Substitutions in a minibinder against a CopY family repressor

The target was a CopY family transcriptional repressor from Bacteroidota, possibly a single domain of it: MFVELKYYSTFVEDQIHVYKMQLSNSEQQLMEILWKQERGLMKDLIEAYPLPRPATTTVATLLKRMQDKKFVDYIQLGRSREYFPLVKKKDYFSKQVNGLIRDFFNDSASQFASFFTKETNLSKKELEELKKIIDQEIKRK

The starting design was a 71-residue minibinder: MSGVIPSELNLEEFEEYLRRRIEASGDSPEAKMAARMARLFFNIHRSGLISARTLERIVDSLVEIFMAPLQ

A model of the two together, with the target as the first chain:
């Protein structure tokens, strides 16, 4: 049975910058490094990439974009910058799940929960893992 | 199911898996929606917020419900 999944763009008016809160794939890769390291100089961030590592200018461009989006900031340490995340990992993913619910589940957490209960083979324990992500966002409202 | 274990894939490998599934499904809107959902839960798992078992079940269910088999 196909669940009637529709996006609700009419609720975007109060969240005019919701899509600006998304990271590109390249930005998300760097953001994961920052969440793991909690802080780092440019060289520390580059060294955390798998081979082949990106150019310094590439990482600098990503950091500037992420700073403009308010995901990262830095403090000046002499002639080097030490970068750190401004957004917690859990908060970022809770908002991404809310976007999924808004776009595909009529902005209804109960339709989301019903789909994963009825249409998937998740155990009760696995459903509780998902609920924690949704409940964390609800509590912050 | 297919023998693919999502938690053992890196991001690039997982994106290629999803691309092949969408293509096999005729690029249907339902397959693309399912891929967006799968991608989000893959990243949630890589960040440590859901277990590998939970990711596996979510991806397997989305693929089974919305996507064509590769074989």
């Amino acid at each position: 049975m196909f669940v009637e999944l529709k996006y609700y763009s009419t609720f975007v008016e109060d969240q005019i910058h919701v899509y600006k809160m998304q990271l590109s794939n390249s930005e998300q890769q760097l953001m994961e490094i920052l969440w793991k390291q909690e802080r780092g100089l440019m060289k520390d961030l580059i060294e955390a990439y798998p081979l082949p590592r990106p150019a310094t200018t590439t990482v600098a461009t990503l950091l500037k974009r992420m700073q403009d989006k308010k995901f990262v900031d830095y403090i000046q340490l002499g002639r080097s910058r030490e970068y750190f995340p401004l957004v917690k990992k859990k908060d970022y993913f809770s908002k991404q799940v809310n976007g999924l619910i808004r776009d595909f589940f009529n902005d209804s957490a109960s339709q989301f929960a019903s789909f994963f209960t009825k249409e998937t083979n998740l155990s009760k324990k696995e459903l509780e893992e998902l609920k924690k992500i949704i409940d964390q966002e609800i509590k912050r409202k | 199911m297919s023998g693919v274990i999502p938690s053992e894939l890196n991001l690039e490998e997982f994106e290629e898996y999803l691309r092949r599934r969408i293509e096999a499904s005729g690029d249907s809107p339902e397959a693309k929606m399912a891929a967006r959902m799968a991608r989000l839960f893959f990243n949630i798992h890589r960040s440590g917020l859901i277990s590998a078992r939970t990711l596996e079940r979510i991806v397997d269910s989305l693929v089974e419900i919305f996507m064509a088999p590769l074989q």

The site was a largely helical surface, with the target's F93, V97, L100, F104, F105, F112, F115, F116, L130 and I133 forming a hydrophobic patch bordered by polar residues such as Q28, E32, K89, E119, E126 and E129. The binder covered it with helix 2 (including M33, M37, L40, F41 and I44), a short loop and helix 3 (including R57, I58, L62 and I65). Nothing here was measured; every structure and every effect on binding is a prediction. Each mutant was made from the best design so far, the current lead, and compared with it.

1. N43→R + S47→A + I65→Y gave a large predicted loss relative to the current lead, the starting design. On helix 2, R43 reached beyond the old asparagine to hydrogen-bond with the target's N25 and L23 backbone. A47 gave up serine's hydrogen bond to target E32, while Y65 on helix 3 added one to target E119. Binder I58 lost contact with target L130, but the contacts did not clearly explain so large a drop.

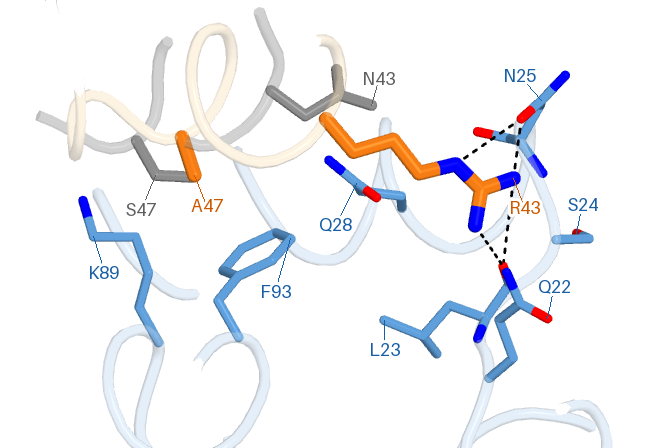
N43→R and S47→A near target L23, N25, Q28, K89 and F93, with old side chains gray, new ones orange and target residues blue. These views use one predicted model apiece and draw its polar contacts as dashes; a bond that most other predictions lack is treated as absent in the text.

2. The R36→Y + E64→R + I65→Y form was predicted to perform worse than the current lead. Binder positions 36 and 64 had made no steady contact; now Y36 lay against target F104 and R64 hydrogen-bonded to the backbone of target E119. Y65 again bonded to E119. The added contacts left the loss unexplained, though both mutants so far shared Y65.

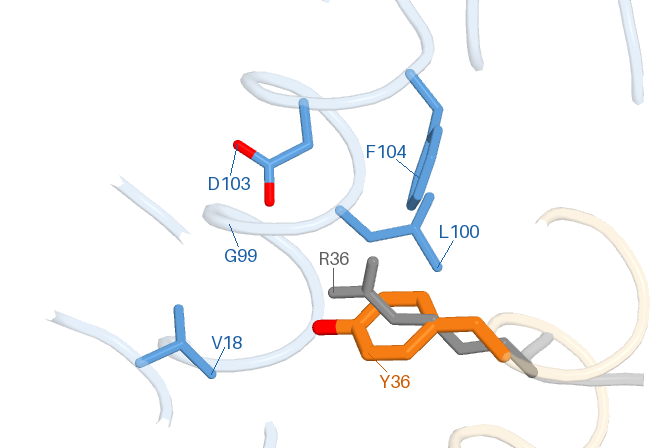
R36→Y beside target L100, D103 and F104.

3. The L11→P + N43→R + S47→A mutant looked like a better binder in the model and became the current lead. P11 in helix 1 rested on target N25, where leucine had made no steady contact. R43 hydrogen-bonded to the target's N25 and the backbone of L23, and held Q28, while A47 stayed against target K89 and F93. Arginine's length and hydrogen-bond donors plausibly suited this polar edge. The difference from mutant 1 could have come from adding P11, keeping I65, or both.

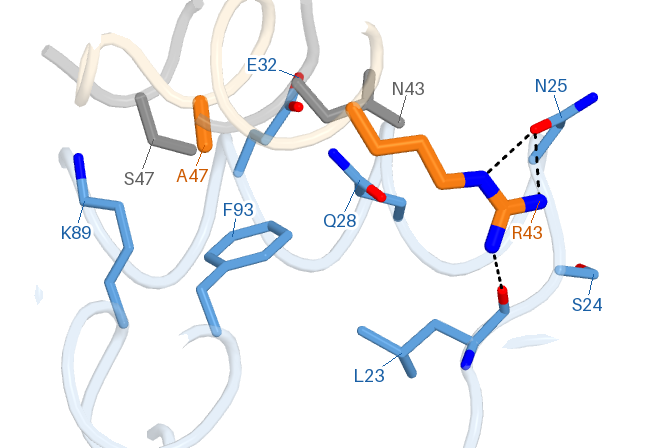
N43→R and S47→A among target L23, N25, Q28, E32, K89 and F93.

4. Predicted binding under M33→K + S61→I was severely impaired. Binder M33 had lain against target F104, and S61 on helix 3 against target T120. The mutant could not be placed reliably, so its contacts were unknown. A branched isoleucine may have crowded the serine's space, but its effect could not be separated from the lysine's.

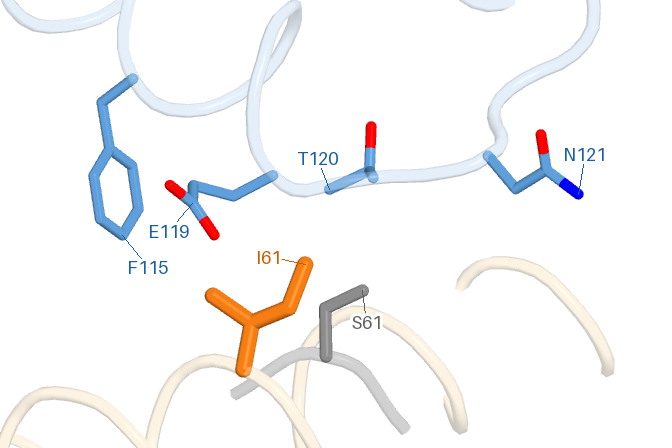
S61→I near target F115, E119, T120 and N121.

5. For M33→R + M37→P + R43→M, the computed result was a large loss, with no dependable binding geometry. In the current lead, M33 had touched target F104 and M37 had covered target L100, F104 and F105. Proline lacks a backbone NH and probably disrupted helix 2 at this spot, while methionine could not supply the side-chain hydrogen bonds of R43.

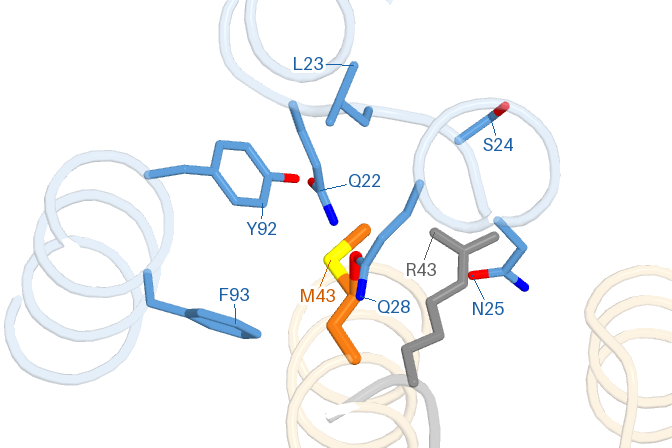
R43→M near target L23, S24, N25 and Q28.

6. The R36→H + R43→N + I65→M form performed far worse than the current lead in the prediction. R36 had by now formed a salt bridge with target D103 and leaned on F104; histidine touched target Y19 instead. Restoring N43 removed the bonds to target L23 and N25. M65 kept target F115 and added E119, so the lost polar contacts on helix 2 seemed the likelier cost.

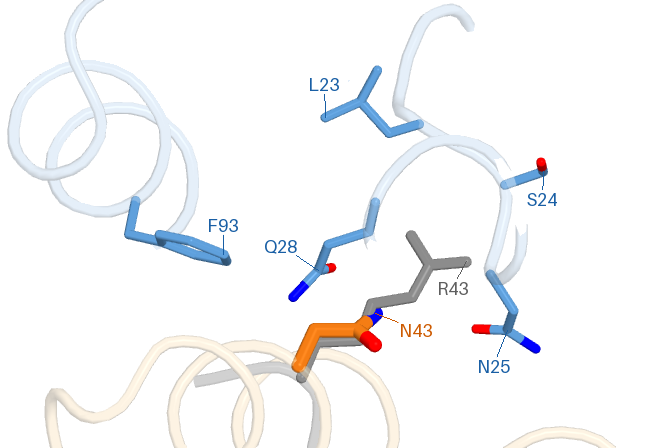
R43→N beside target L23, N25, Q28 and F93.

7. The F41→M + I44→A mutant was modelled as a much weaker binder. F41 had sat among target F112, F116 and L130, whereas methionine only grazed target V97 and L130. Alanine at 44 kept target F93 but no longer reached I133. Both substitutions removed bulk from the middle of the interface, probably leaving the hydrophobic patch underfilled.

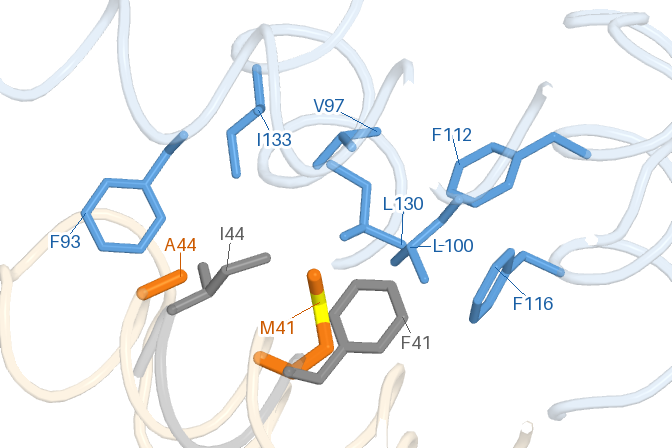
F41→M and I44→A facing target F93, V97, F112, F116, L130 and I133.

8. Under M37→L + A47→L + I50→M, expected binding fell sharply, and no trustworthy complex emerged. Binder M37 had spanned target L100, F104 and F105, A47 had sat against target K89 and F93, and I50 in the loop had only brushed target E129 and I133. Leucine may have been too bulky at 47 or the wrong shape at 37, although neither was tested alone.

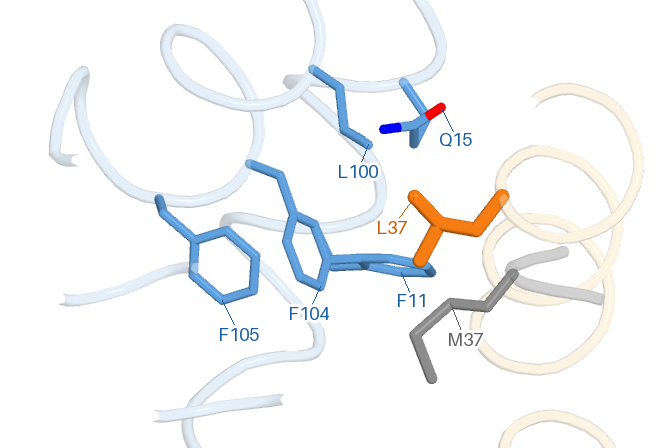
M37→L near target L100, F104 and F105.

9. F41→Y + R46→Q + A47→T brought a large predicted loss, and the binder's placement was uncertain. R46 had made only glancing contact with target Q28 and E32. Tyrosine would have brought a hydroxyl into the nonpolar pocket of target F112, F116 and L130, and threonine a branch next to target K89 and F93. Either could have been costly.

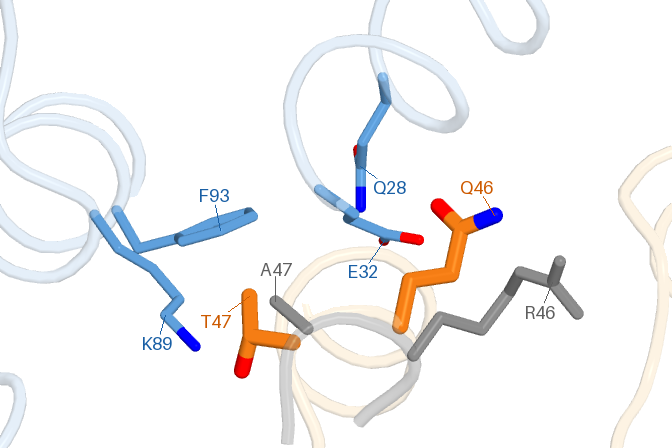
A47→T and R46→Q laid onto the earlier design's pose, near target Q28, E32, K89 and F93.

10. The L40→Y + R43→F + R57→K form was computed to perform far worse than the current lead. L40 had nestled among target F93, Q96, V97 and L100; tyrosine lost F93 and V97 and touched F104 instead. F43 stayed on target Q28 without arginine's hydrogen bonds, and binder M37, F41 and I44 each lost hydrophobic contact. K57 retained the salt bridge to target E126, which pointed suspicion at helix 2.

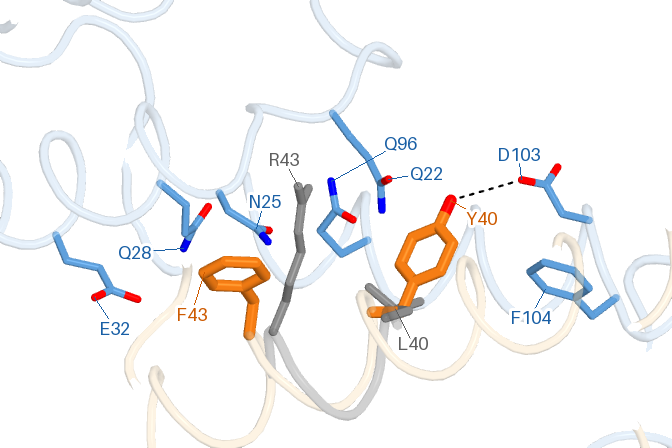
L40→Y and R43→F near target N25, Q28, Q96 and F104.

11. The M33→L + L40→K + A47→W mutant looked like a much poorer binder, with no convincing predicted arrangement on the target. Leucine was a mild replacement for M33 against target F104. Lysine, however, would have put a charge where L40 met target F93, V97 and L100, and tryptophan probably needed more room than A47 had beside target K89.

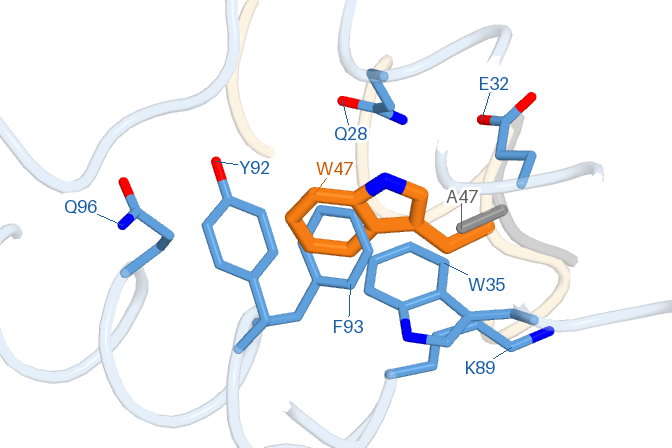
A47→W laid onto the earlier design's pose, near target W35, K89, Y92 and F93.

12. Modelled binding under R43→Y + I44→L + I65→R was greatly impaired. Y43 lay against target Q28, E32 and F93 but lost arginine's hydrogen bonds, and binder P11 came off target N25. L44 kept isoleucine's partners, target F93 and I133. R65 traded contact with target F115 for a salt bridge to E119. The new charge pair apparently did not offset what was lost.

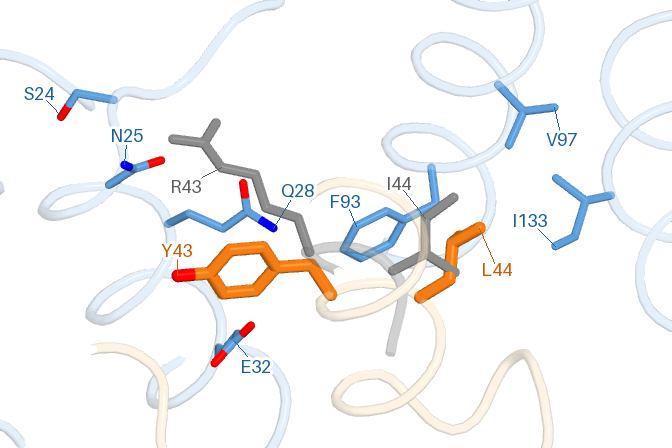
R43→Y and I44→L among target N25, Q28, E32, F93 and I133.

13. For E15→R + R43→P, the prediction was a large loss, without a well-defined complex. E15 on helix 1 had only skimmed target N25. Proline removed the R43 side chain that bonded to target L23 and N25 and probably also distorted helix 2, so little could be concluded about the charge reversal at 15.

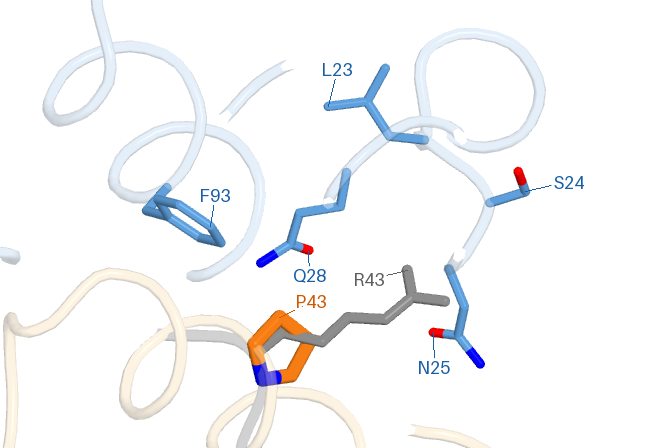
R43→P laid onto the earlier design's pose, near target L23, S24, N25 and Q28.

14. The L40→T + R57→K + L62→W form was expected to perform worse than the current lead. The smaller, more polar T40 kept target Q96 and L100 but lost F93 and V97. K57 again held target E126. W62 extended from target F115 to F105 and F116, while binder I58 lost target L122. Poorer filling at 40 may have outweighed tryptophan's wider reach, or the large ring may itself have disturbed helix 3.

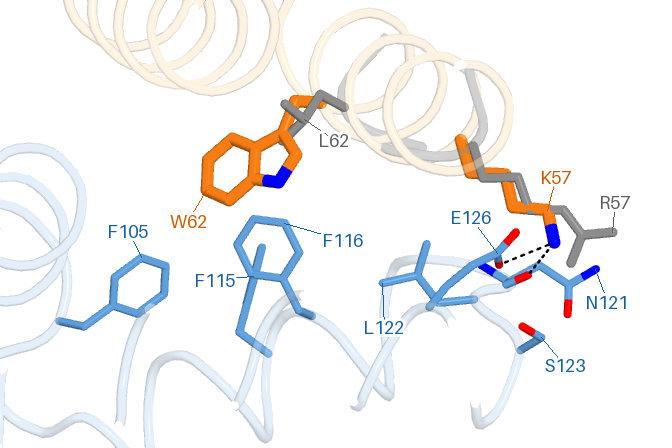
R57→K and L62→W near target F105, F115, F116, L122 and E126.

15. The R57→M + I65→V mutant looked like a far weaker binder in the model. M57 touched target N121 and L122 but lost arginine's salt bridge to E126 and hydrogen bond to the N121 backbone. The shorter V65 left target F115 and only brushed E119. The binder shifted, and its A47 stopped packing against target K89, suggesting that these helix 3 contacts had helped hold the whole interface in position.

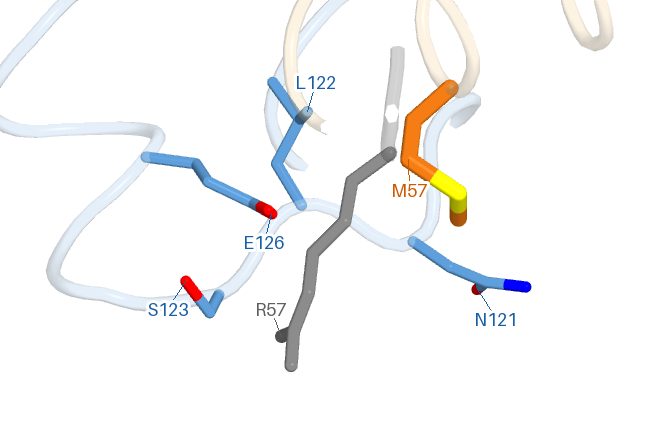
R57→M beside target N121, L122 and E126.

16. Predicted binding under N10→T + E15→D was improved, and this mutant became the current lead. Neither residue at loop position 10 made steady contact. D15, though shorter than glutamate, turned a glancing touch on target N25 into a hydrogen bond. Binder R39 also bonded to N25, and R43 added a bond to the backbone of target S24. This polar network plausibly explained the gain, though T10 could have contributed indirectly.

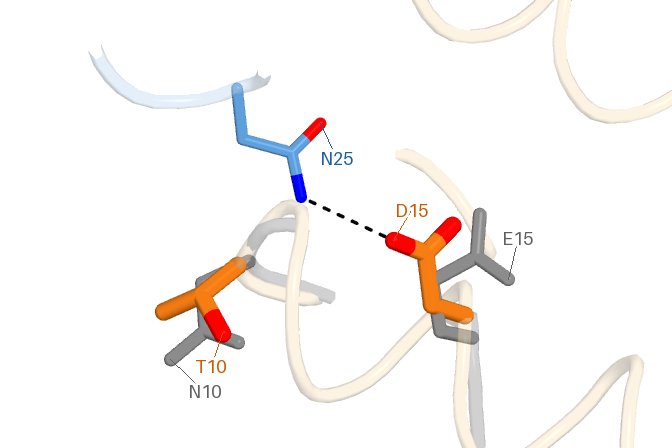
E15→D and N10→T with target N25.

17. S61→G + I65→Y gave a computed loss relative to the current lead. Glycine weakened serine's contact with target T120, Y65 touched the same target F115 and E119 as isoleucine had, and binder M37 lost target F116. Glycine may have loosened helix 3. Every mutant carrying Y65 had lost ground, although always alongside other substitutions.

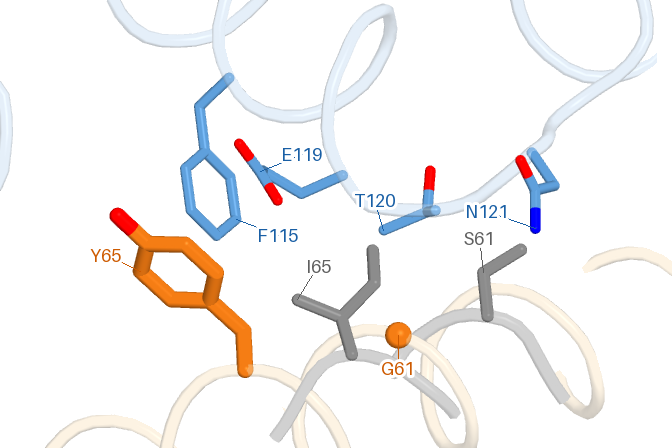
I65→Y and S61→G near target F115, E119 and T120.

18. The M33→R + R36→Y form was predicted to perform on a par with the current lead, which was retained. R33 lay against target F104 as methionine had, presumably using its aliphatic stem. Y36 kept target L100 and F104 and swapped the salt bridge to D103 for a hydrogen bond to Q22. Binder M37 lost target F116, and R43 its bond to target S24. This tolerance suggested that R33 had not been the main problem in mutant 5, nor Y36 in mutant 2.

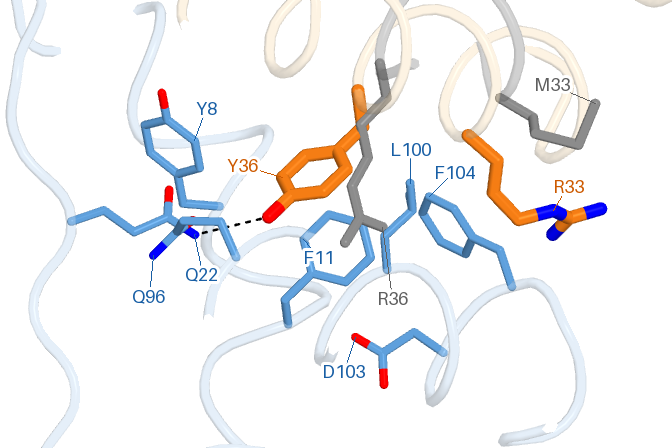
R36→Y and M33→R near target Q22, L100, D103 and F104.

The best design overall was mutant 16, carrying N10→T + L11→P + E15→D + N43→R + S47→A. It had a confidently modelled interface and was predicted to bind far better than the starting design.

Its sequence was: MSGVIPSELTPEEFDEYLRRRIEASGDSPEAKMAARMARLFFRIHRAGLISARTLERIVDSLVEIFMAPLQ

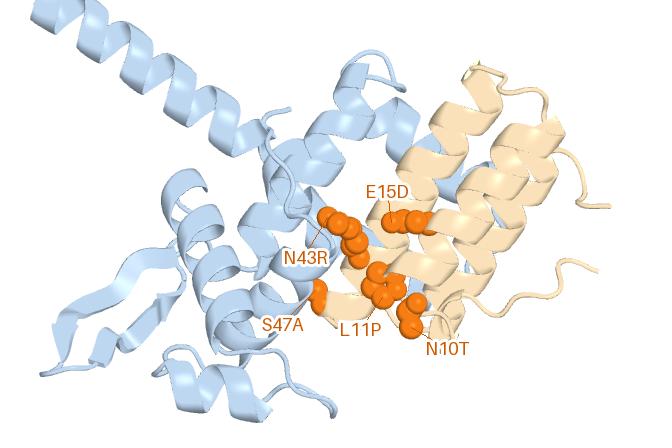
The whole final complex, with the target pale blue, the binder pale orange and the side chains that differ from the start as orange spheres.

Since substitutions always came in groups, the preferences at single positions are inferences. The predictions favored a well-filled hydrophobic face on binder helix 2: M37 against target L100, F104 and F105, L40 against F93 and V97, the aromatic F41 against F112, F116 and L130, and I44 against F93 and I133. They favored a small residue at binder 47, beside target K89 and F93. On helix 3, the preferred set was a positive charge at 57 for target E126, serine at 61, and aliphatic I58, L62 and I65 over target L122, F116 and F115.

At the polar edge, the predictions favored hydrogen-bonding side chains around target N25, namely the binder's R43, D15 and R39, with P11 resting alongside. Binder positions 33 and 36 allowed some variation. The changes to avoid, on this evidence, were proline within helix 2, smaller or more polar residues in the hydrophobic core, extra bulk at 40 or 47, tyrosine at 65, and loss of R43 or of the charge at 57.